Working through mutations in an antibody against TniQ

Target, TniQ protein from Pseudomonas (possibly one domain of it): MVEDLLPILRDRYPEFFSHAPLREIGCLPGWRGLLDELCGALTTYLKAHPEVPQVRARQVKEKFGGLRFYYSGGDATCRELIARAEERSLATCEVCGRAGMLGGEDWLRVRCLEHVNWLPPSDCA
Starting binder, an antibody Fv with heavy chain VH and light chain VL: VH: QVQLQQSGPELVKPGASVKMSCKASGYTSTYHVIGWVKQRTGQGLEWIGEIAISYGFGYYNEKFKDKATLTADKSSNTAYMQLSSLTSEDSAVYFCAREEPGDDDTFAYWGQGTTVTVSS VL: DIELTQSPASLSASVGETVTITCRASGNDDGFVAWYQQKQGKSPQLLVYKADVLADGVPSRFSGSGSGTQYSLKINSLQPEDFGSYYCQHHDQSPKWTFGGGTKLEIK

Predicted starting complex, target first:
């Protein structure tokens, strides 16, 4: 059973996750720490800059093995913070969050050695 | 500033192959995805596929998987597309465009296009 | 398998009019729609991304809206330089890009 990140992130960061018709986080739970660090940095920045439009997540998913965080609001600093988190995801195992490598033959993914062959349960969507 | 420079026009015979290039410059990140788009005269845009230059790994529209081959040279930041077994249906302008992570996977930067004319 | 139905396919309008182009997705996968303008003989240019965010340098008379399966591009106070073709574009969690069929806008 794959942990659903949306309830966790919505509880901790309602300002980012409660307002859009976001129904899931489209990645494995190994990026929870990565996302938590990103949201913490955004919170700190936005509190210091109230003129910046509030960041709201619109879609969060994996593509080409990396994190894709789509959002509204923010400014150039918010964009840079998000881009850094997306780059870090390319070295972070999507399954468990330990150091990983981008690989795969039919679908790119980032996995540590323990999870290179890990597959989600067939009825997970 | 990111810029995409495509190779020049190609006049080729039916049955031949052609390989075109798309050189990206002005990089500020280490992760690059180049998309390829076909447009026949007076027609709309068709996505052919895209390639992650850093890893040389591409995804293809199923319609084009037997027509197009995407490759990349990381050291020169250049993506290539080869079209094989050319027919008149392949006469078109081919654009490359850059996708960036975190920007809704949109094509923010476009090359000028490479015109391919297949003529007997 | 998200398909985009863009309407109308062609449109004639006068300078100063307001026009709306629509894009319907065949399903909702939490993706975003982008809008592109292509002037004759040129490369496409990004107008709107994230459904409703104007790209840099795009005049404020352009606006995007929508979510789920229904998206619109609105052009207020149409100008002569706005003629050309307009395309919506969708992406989803599979690495797949889909363009709408296009709308040819002719200024009268």
């Amino acid at each position: 059973m794959v942990e659903d990140l949306l309830p966790i992130l919505r509880d901790r960061y309602p300002e980012f996750f409660s307002h859009a018709p976001l129904r899931e986080i489209g990645c494995l739970p190994g990026w929870r720490g990565l996302l938590d660090e990103l949201c913490g940095a955004l919170t700190t920045y936005l509190k210091a800059h109230p003129e910046v439009p509030q960041v709201r997540a619109r879609q969060v998913k994996e593509k080409f093995g990396g994190l894709r965080f789509y959002y509204s609001g923010g400014d150039a600093t918010c964009r840079e913070l998000i881009a850094r988190a997306e780059e870090r995801s390319l070295a972070t195992c999507e399954v468990c969050g330990r150091a990983g490598m981008l690989g795969g033959e039919d679908w790119l993914r980032v996995r540590c050695l323990e999870h290179v062959n890990w597959l989600p349960p067939s009825d997970c969507a | 500033q990111v810029q995409l420079q495509q190779s020049g026009p190609e006049l080729v015979k039916p049955g031949a192959s052609v390989k075109m290039s798309c050189k990206a410059s002005g990089y500020t990140s280490t992760y690059h995805v180049i998309g390829w788009v076909k447009q026949r005269t007076g027609q709309g845009l068709e996505w052919i596929g895209e390639i992650a230059i850093s890893y040389g790994f591409g995804y293809y529209n199923e319609k084009f998987k037997d027509k197009a081959t995407l490759t990349a040279d990381k050291s020169s930041n250049t993506a290539y597309m080869q079209l094989s077994s050319l027919t008149s249906e392949d006469s078109a302008v081919y654009f490359c465009a850059r996708e960036e992570p975190g920007d809704d996977d949109t094509f923010a930067y476009w090359g000028q296009g490479t015109t391919v004319t297949v003529s007997s | 398998d998200i398909e985009l139905t863009q309407s109308p396919a062609s449109l004639s309008a006068s300078v100063g009019e307001t026009v709306t182009i629509t894009c319907r997705a065949s399903g909702n996968d939490d993706g975003f729609v982008a809008w592109y303008q292509q002037k004759q003989g040129k490369s496409p240019q990004l107008l709107v991304y994230k459904a409703d965010v104007l790209a840099d340098g795009v005049p404020s008379r352009f606006s995007g809206s929508g979510s789920g399966t229904q998206y619109s591009l609105k052009i207020n106070s149409l100008q002569p330089e706005d003629f050309g073709s307009y395309y919506c574009q969708h992406h989803d969690q599979s690495p797949k890009w889909t363009f709408g069929g296009g709308t040819k806008l002719e200024i009268k």

The prefixes H: and L: mark the binder's heavy and light chains, and target residues are always called "target". Numbering runs sequentially along each chain shown, so it may differ from standard antibody schemes.

The target site is a patch with two characters. One strand carries target Arg58, Gln59, Val60, Lys61, Glu62 and Lys63, with Phe64 just after it, and a neighbouring strand supplies Arg68, Tyr70 and Tyr71. This part is rich in positive charge, with aromatic rings close by. Around it lie target Pro21, Arg23, Glu24 and Gly26 in a loop, Arg79 in a helix, and a greasier group made of Leu102, Trp107 and Leu108, with Asp106 among them.

Nothing here was tested at the bench: the structures and the binding outcomes are all computed. For the starting binder, the model gives no docked arrangement that can be trusted, so its contacts are unknown. Each trial is compared with the reference, meaning the best design so far, and the starting binder is the first reference.

Q: Trial 1. Report the expected binding outcome of L:Asp30Asn relative to the reference. The residue sits in CDR-L1, and the mutation removes a negative charge while keeping a similar size.

A: Likely comparable to the reference, which stays as it is. Neither version has a trustworthy predicted pose, so there are no contacts to explain the result. All that can be said is that losing this charge isn't predicted to matter in this background.

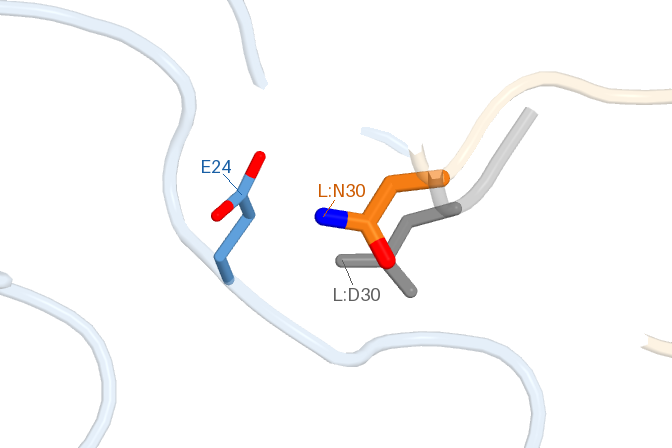
Close-up of L:Asp30Asn with the old binder laid onto the new pose, the old side chain in gray, the new one in orange and target Glu24 in blue. Dashes in these pictures mark polar contacts in a single prediction; the text goes by what most predictions agree on, which may be fewer bonds.

Q: Trial 2. Suppose H:Ala52Ile / L:Phe32Tyr were introduced into the binder. What would happen to its binding? The first mutation enlarges a small side chain in CDR-H2; the second adds a hydroxyl to an aromatic ring in CDR-L1.

A: It would probably weaken, so the reference is kept. No reliable contacts are available before or after, and the two mutations came together. The predicted loss could come from the bulkier isoleucine, the more polar tyrosine, or both.

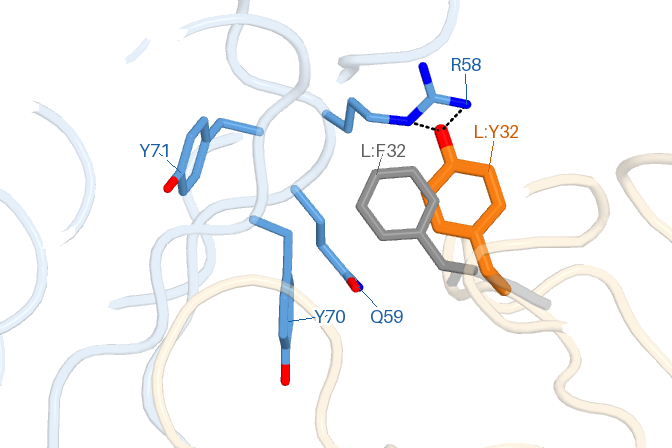
Close-up of L:Phe32Tyr, with target Arg58, Gln59, Tyr70 and Tyr71 drawn.

Q: Trial 3. Any binding benefit from H:Gly58Ala? This adds a single methyl group in CDR-H2.

A: No benefit and no harm, by the prediction, and the reference is unchanged. The contacts of H:Gly58 are unknown. H:Ala58 makes only a glancing contact with target Phe64. A methyl group offers little surface, which may be why so little changes.

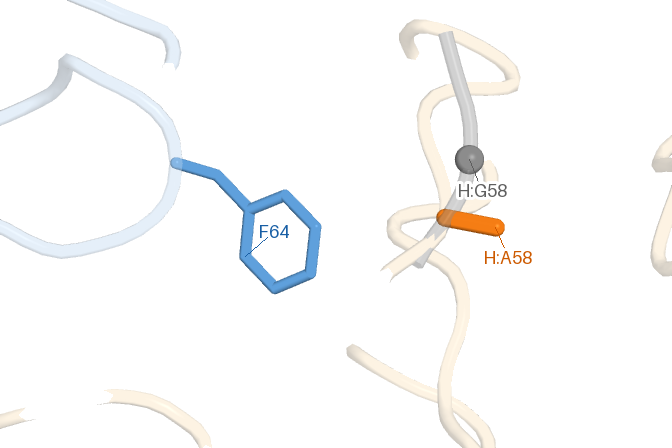
Close-up of H:Gly58Ala, with target Phe64 drawn.

Q: Trial 4. Report the expected binding outcome of H:Ser29Pro / H:Phe57Ala relative to the reference. One mutation puts a rigid residue in CDR-H1; the other strips an aromatic ring from CDR-H2.

A: Likely comparable to the reference, which carries on. In the new model H:Pro29 has no lasting contact with the target, while H:Ala57 rests against target Leu108. What H:Phe57 did beforehand can't be read from the untrusted starting pose, so the contacts don't show why losing a large ring appears to cost nothing here.

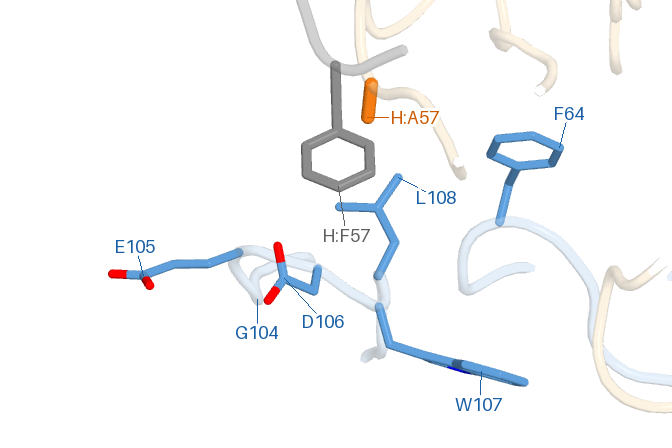
Close-up of H:Phe57Ala, with target Phe64, Gly104, Glu105, Asp106, Trp107 and Leu108 drawn.

Q: Trial 5. Suppose L:Asp30Ala / L:Ser94Ala were introduced into the binder. What would happen to its binding? Both mutations trim polar side chains, one in CDR-L1 and one in CDR-L3.

A: Probably little change at all, and the reference stays. There is again no dependable pose on either side of the comparison. For L:Asp30, this agrees with the asparagine trial: in this background, a smaller or uncharged residue is predicted to be tolerated.

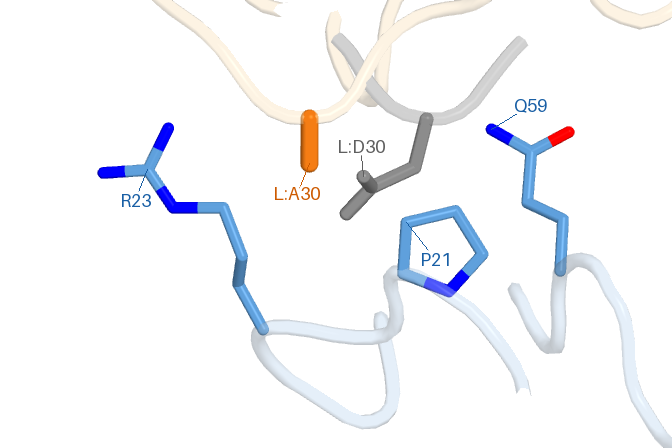
Close-up of L:Asp30Ala, with target Pro21, Arg23 and Gln59 drawn.

Q: Trial 6. Any binding benefit from H:Tyr31Asp / H:Ala52Tyr? The first swaps an aromatic ring in CDR-H1 for an acid; the second puts a large ring in CDR-H2 where alanine was.

A: None; the pair is a predicted liability, and the reference is retained. The contacts are unknown in both designs, so neither mutation can be singled out. Still, this is the second pair with a larger residue at H:52 to be predicted worse, which hints that the position may prefer something small.

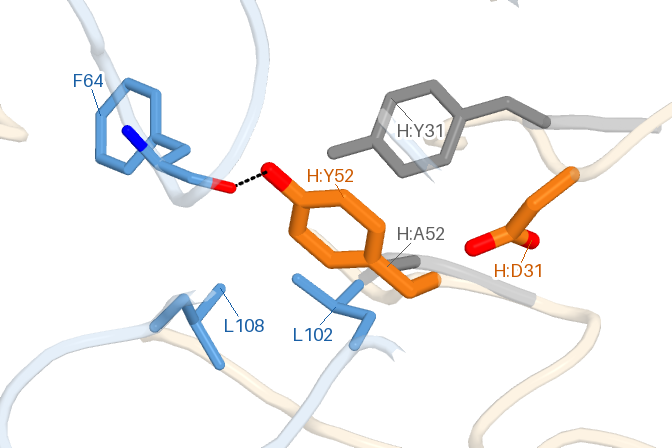
Close-up of H:Tyr31Asp / H:Ala52Tyr with the old binder laid onto the new pose, and target Phe64, Leu102 and Leu108 drawn.

Q: Trial 7. Report the expected binding outcome of H:Phe57Met relative to the reference. An aromatic side chain in CDR-H2 gives way to a flexible, nonpolar one.

A: Likely comparable to the reference, which is not replaced. No trustworthy contacts exist for either residue. Methionine is still large and nonpolar, which would suit a neutral result, but alanine looked neutral here too, so the preference at H:57 remains open.

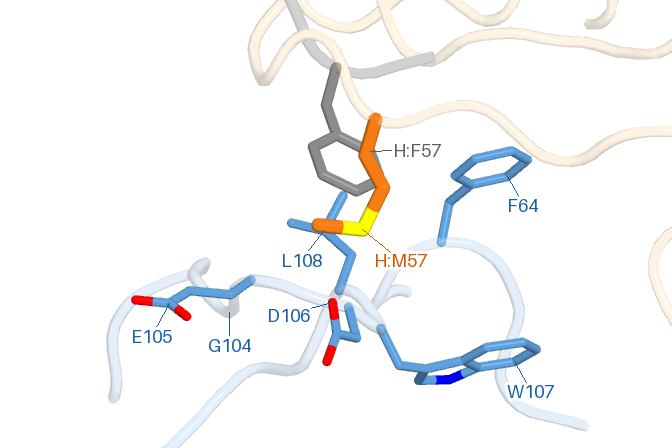
Close-up of H:Phe57Met, with target Phe64, Gly104, Glu105, Asp106, Trp107 and Leu108 drawn.

Q: Trial 8. Suppose H:Ser29Ala were introduced into the binder. What would happen to its binding? The mutation removes one hydroxyl from CDR-H1.

A: Probably little change, and the reference holds. The poses can't be trusted, so contacts explain nothing directly. Together with the proline trial, the prediction suggests that H:29 is not a sensitive position.

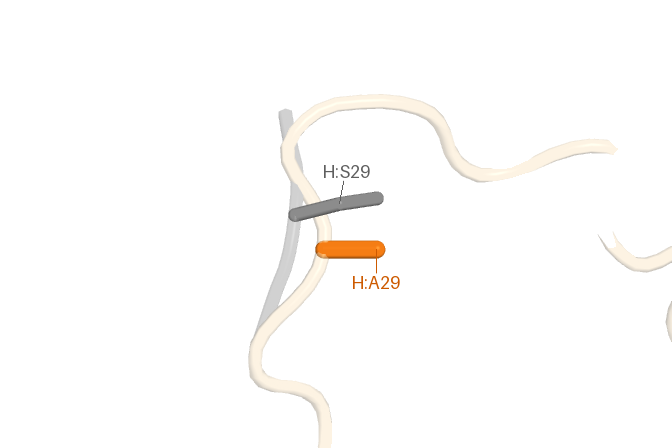
Close-up of H:Ser29Ala with the old binder laid onto the new pose, where no target residue is close enough to be drawn.

Q: Trial 9. Any binding benefit from H:Asp105Pro / L:Phe32Leu? The first replaces an acid in CDR-H3 with a rigid, nonpolar residue; the second replaces an aromatic ring in CDR-L1 with a smaller nonpolar side chain.

A: Yes, a large predicted benefit, and this design becomes the new reference. The earlier contacts are unknown, but now H:Pro105 lies against target Tyr70, and L:Leu32 packs against target Arg58, Gln59 and Tyr70. Two nonpolar side chains beside the tyrosine ring plausibly help, though the pair was never split, so the credit is shared.

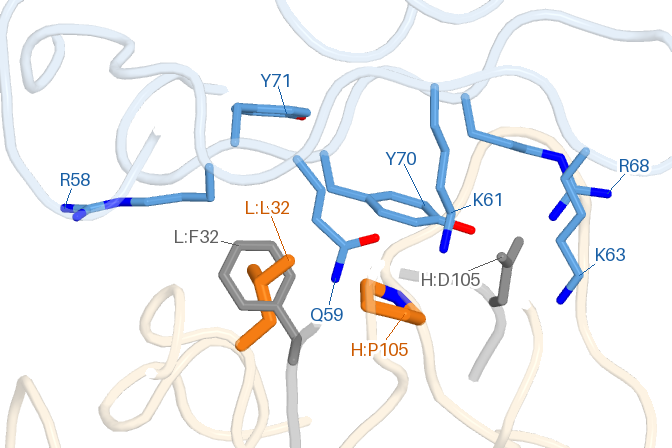
Close-up of H:Asp105Pro / L:Phe32Leu, with target Arg58, Gln59, Lys61, Lys63, Arg68, Tyr70 and Tyr71 drawn.

Q: Trial 10. Report the expected binding outcome of H:Glu99Arg / L:Asn28Asp relative to the reference. A CDR-H3 acid becomes a base, and a neutral CDR-L1 residue becomes an acid.

A: Likely much impaired, so the reference is kept. In the reference, H:Glu99 forms salt bridges with target Lys63 and Arg68, while L:Asn28 only brushes target Arg23. The new design has no trusted pose. An arginine at H:99 would probably repel the two positive charges that the glutamate had paired with, although the second mutation prevents a clean verdict.

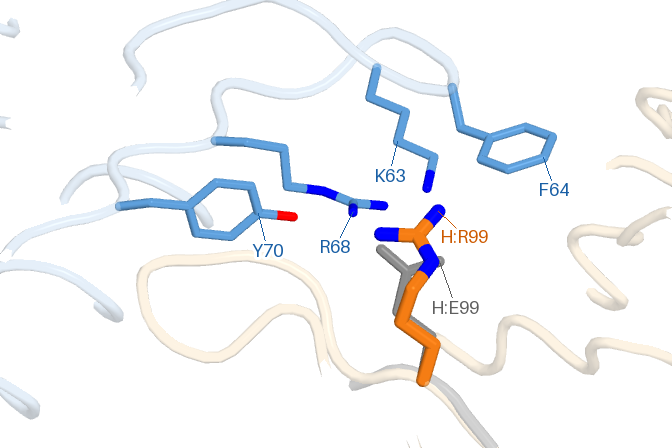
Close-up of H:Glu99Arg laid onto the earlier design's pose, with target Lys63, Phe64, Arg68 and Tyr70 drawn.

Q: Trial 11. Suppose H:Pro101Ala were introduced into the binder. What would happen to its binding? The residue is in CDR-H3, and the mutation gives a smaller side chain.

A: Little change is expected, and the reference remains. H:Pro101 makes only slight contact with target Arg68 and Glu86, and H:Ala101 makes none that lasts. There was little contact to lose, which probably accounts for the result.

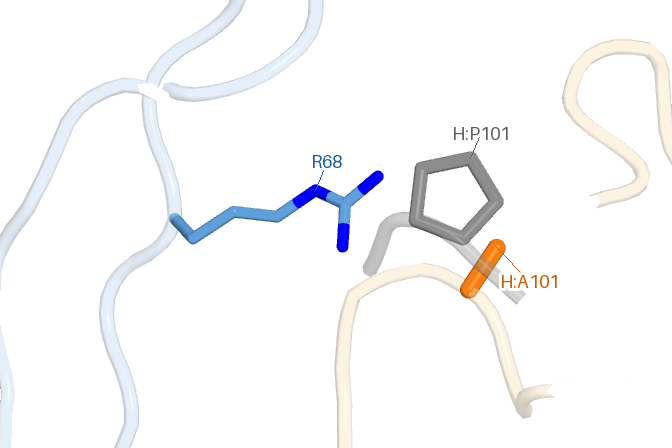
Close-up of H:Pro101Ala, with target Arg68 drawn.

Q: Trial 12. Any binding benefit from H:Gly102Ser / L:Pro95Val? The first adds a small polar side chain in CDR-H3; the second exchanges one nonpolar residue for another in CDR-L3.

A: Neither benefit nor harm is predicted, and the reference stands. H:Gly102 grazes target Arg79 and Glu86; H:Ser102 grazes Tyr70 and Glu86 instead. L:95 packs against target Lys63 as proline and as valine alike. Elsewhere, H:Asp103 comes to rest on target Arg79 and L:His91 hydrogen-bonds to target Lys61, yet these gains bring no predicted improvement.

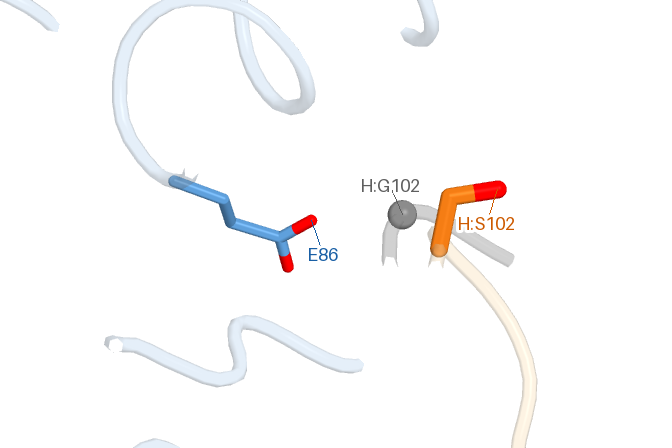
Close-up of H:Gly102Ser, with target Glu86 drawn.

Q: Trial 13. Report the expected binding outcome of L:Asp30Tyr relative to the reference. This time the small CDR-L1 acid becomes a large aromatic residue.

A: Likely impaired, and the reference does not change. L:Asp30 hydrogen-bonds to target Gln59; L:Tyr30 loses that bond and packs on target Pro21 instead. Asparagine and alanine were predicted neutral here, though in the starting background, so the bulk of tyrosine may be the problem.

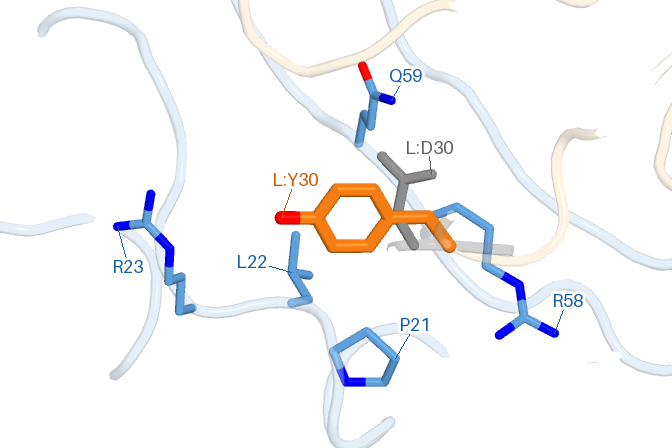
Close-up of L:Asp30Tyr, with target Pro21, Leu22, Arg23, Arg58 and Gln59 drawn.

Q: Trial 14. Suppose L:Gln93Met were introduced into the binder. What would happen to its binding? In CDR-L3, a polar side chain becomes a nonpolar one of similar length.

A: It would likely improve, and the mutant is the new reference. L:Gln93 hydrogen-bonds to the backbone of target Val60, uses its own backbone to hydrogen-bond to target Lys61, and packs on Lys61. L:Met93 gives up those hydrogen bonds but packs across target Glu24, Gln59 and Lys61. The wider nonpolar contact is a reasonable explanation. L:Asp30 also gains packing on target Pro21, and L:His91 a hydrogen bond to target Lys61.

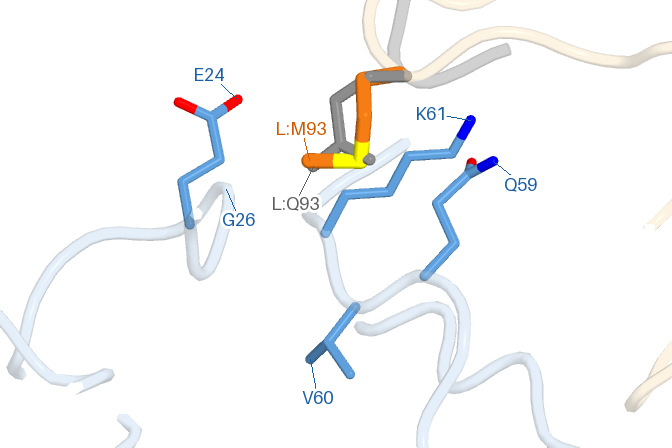
Close-up of L:Gln93Met, with target Glu24, Gly26, Gln59, Val60 and Lys61 drawn.

Q: Trial 15. Any binding benefit from H:Asp104Gly / L:His91Glu? One mutation removes an acid from CDR-H3, and the other adds one in CDR-L3.

A: Yes, a predicted benefit, and this pair becomes the new reference. L:His91 hydrogen-bonds to target Lys61 and Lys63; L:Glu91 forms salt bridges with both and keeps its backbone hydrogen bond to target Gln59. H:104 just grazes target Tyr70 before and after. A negative charge facing two lysines is the likelier source of the gain, but the mutations weren't separated. L:Asp30 loses its packing on target Pro21.

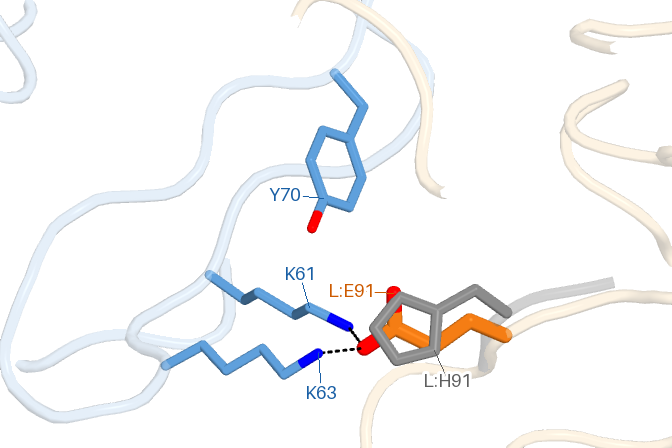
Close-up of L:His91Glu, with target Lys61, Lys63 and Tyr70 drawn.

Q: Trial 16. Report the expected binding outcome of L:Lys50Val / L:Met93Thr relative to the reference. The first replaces a CDR-L2 base with a nonpolar residue; the second shortens the CDR-L3 methionine.

A: Likely far worse than the reference, which is kept. L:Lys50 hardly meets target Tyr71, whereas L:Val50 packs on target Arg58 and hydrogen-bonds to it through its backbone. L:Asp52 also gains a salt bridge with Arg58. Against that, L:Thr93 keeps only a faint contact with target Lys61, L:Asp30 comes off target Arg58, and H:Tyr59 loses its packing on target Lys63 and its hydrogen bond to the backbone of target Phe64. The short threonine probably covers too little, but the share of each mutation is unknown.

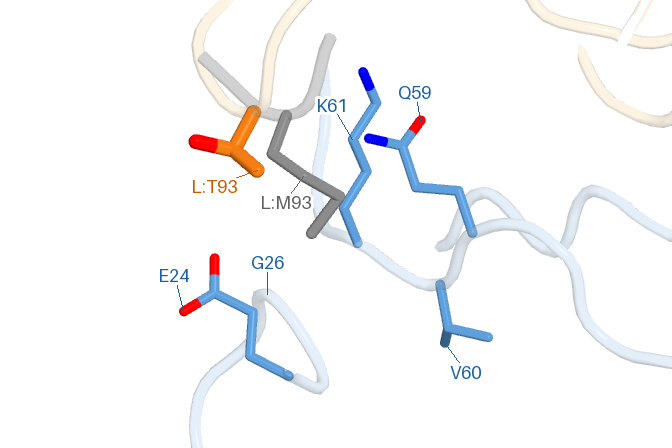
Close-up of L:Met93Thr, with target Glu24, Gly26, Gln59, Val60 and Lys61 drawn.

Q: Trial 17. Suppose H:Pro105Asp / L:Glu91Leu were introduced into the binder. What would happen to its binding? The acid returns to CDR-H3, and the one in CDR-L3 gives way to a nonpolar residue.

A: It would probably weaken greatly, so the reference stands. H:Pro105 packs on target Tyr70. H:Asp105 keeps that packing, adds a hydrogen bond to Tyr70, and forms salt bridges with target Lys61, Lys63 and Arg68. L:Leu91 keeps the backbone hydrogen bond to target Gln59 and packs on Tyr70, but loses the salt bridges to Lys61 and Lys63. H:Phe57 and H:Tyr59 also lose their contacts with target Phe64, and H:Tyr59 its packing on Lys63. Moving the acid from one loop to the other seems a poor exchange, though the pair can't be divided.

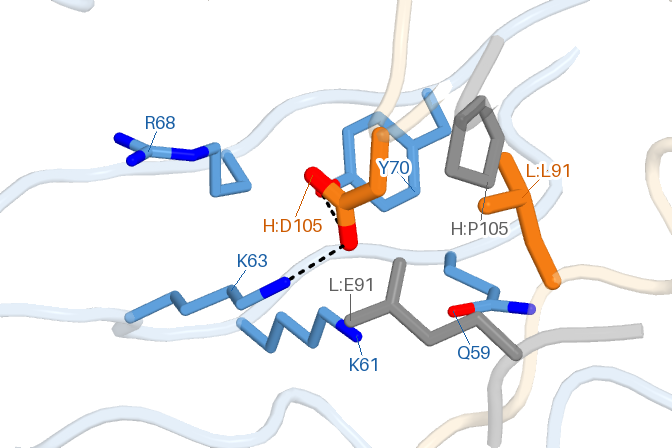
Close-up of H:Pro105Asp / L:Glu91Leu, with target Gln59, Lys61, Lys63, Arg68 and Tyr70 drawn.

The best design overall is therefore the one from trial 15. It carries H:Asp104Gly, H:Asp105Pro, L:Phe32Leu, L:His91Glu and L:Gln93Met, is predicted to bind far better than the starting binder, and has a confidently modelled interface.

Final binder: VH: QVQLQQSGPELVKPGASVKMSCKASGYTSTYHVIGWVKQRTGQGLEWIGEIAISYGFGYYNEKFKDKATLTADKSSNTAYMQLSSLTSEDSAVYFCAREEPGDGPTFAYWGQGTTVTVSS VL: DIELTQSPASLSASVGETVTITCRASGNDDGLVAWYQQKQGKSPQLLVYKADVLADGVPSRFSGSGSGTQYSLKINSLQPEDFGSYYCQHEDMSPKWTFGGGTKLEIK

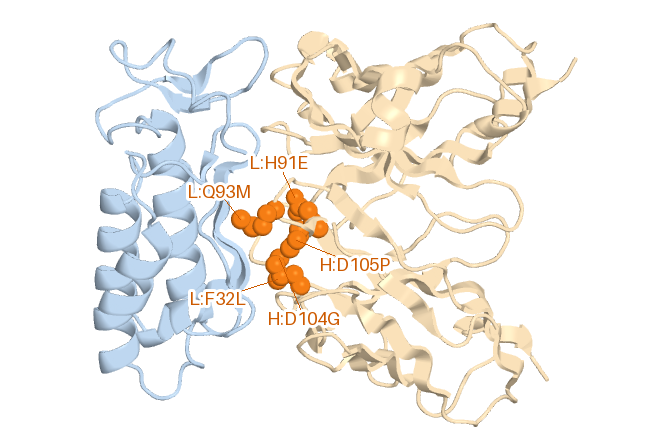
The whole final complex, with the target in pale blue, the binder in pale orange and the side chains that differ from the start as orange spheres.

What does this target want from a binder? First, the predictions favor acids facing its positive strands. In the final model H:Glu50 pairs with target Lys63, H:Glu99 with Lys63 and Arg68, and L:Glu91 with Lys61 and Lys63. Reversing the charge at H:99, or removing it at L:91, came with large predicted losses, each time alongside another mutation. Position matters as well: an acid at H:105 made salt bridges, yet its design fared badly.

Second, they favor nonpolar side chains of the right size around the strands. Methionine at L:93 has the clearest support, since it was tried alone; threonine there fared far worse, but in a pair. Leucine at L:32 and proline at H:105 arrived together and both touch target Tyr70.

Third, the heavy chain covers the greasy side. H:Val33, H:Ala52, H:Phe57 and H:Tyr59 pack on target Phe64, and H:Tyr55 and H:Phe57 reach Leu108. Keeping H:52 small looks prudent, as both larger residues fell in weaker pairs. Whether H:57 needs its ring is unsettled, because alanine and methionine looked neutral before there was a pose to trust.

Finally, L:30 is best kept small, and tyrosine avoided. Changes at H:29, H:58, H:101, H:102, L:94 and L:95 made little predicted difference, so those positions look like poor places to seek large gains.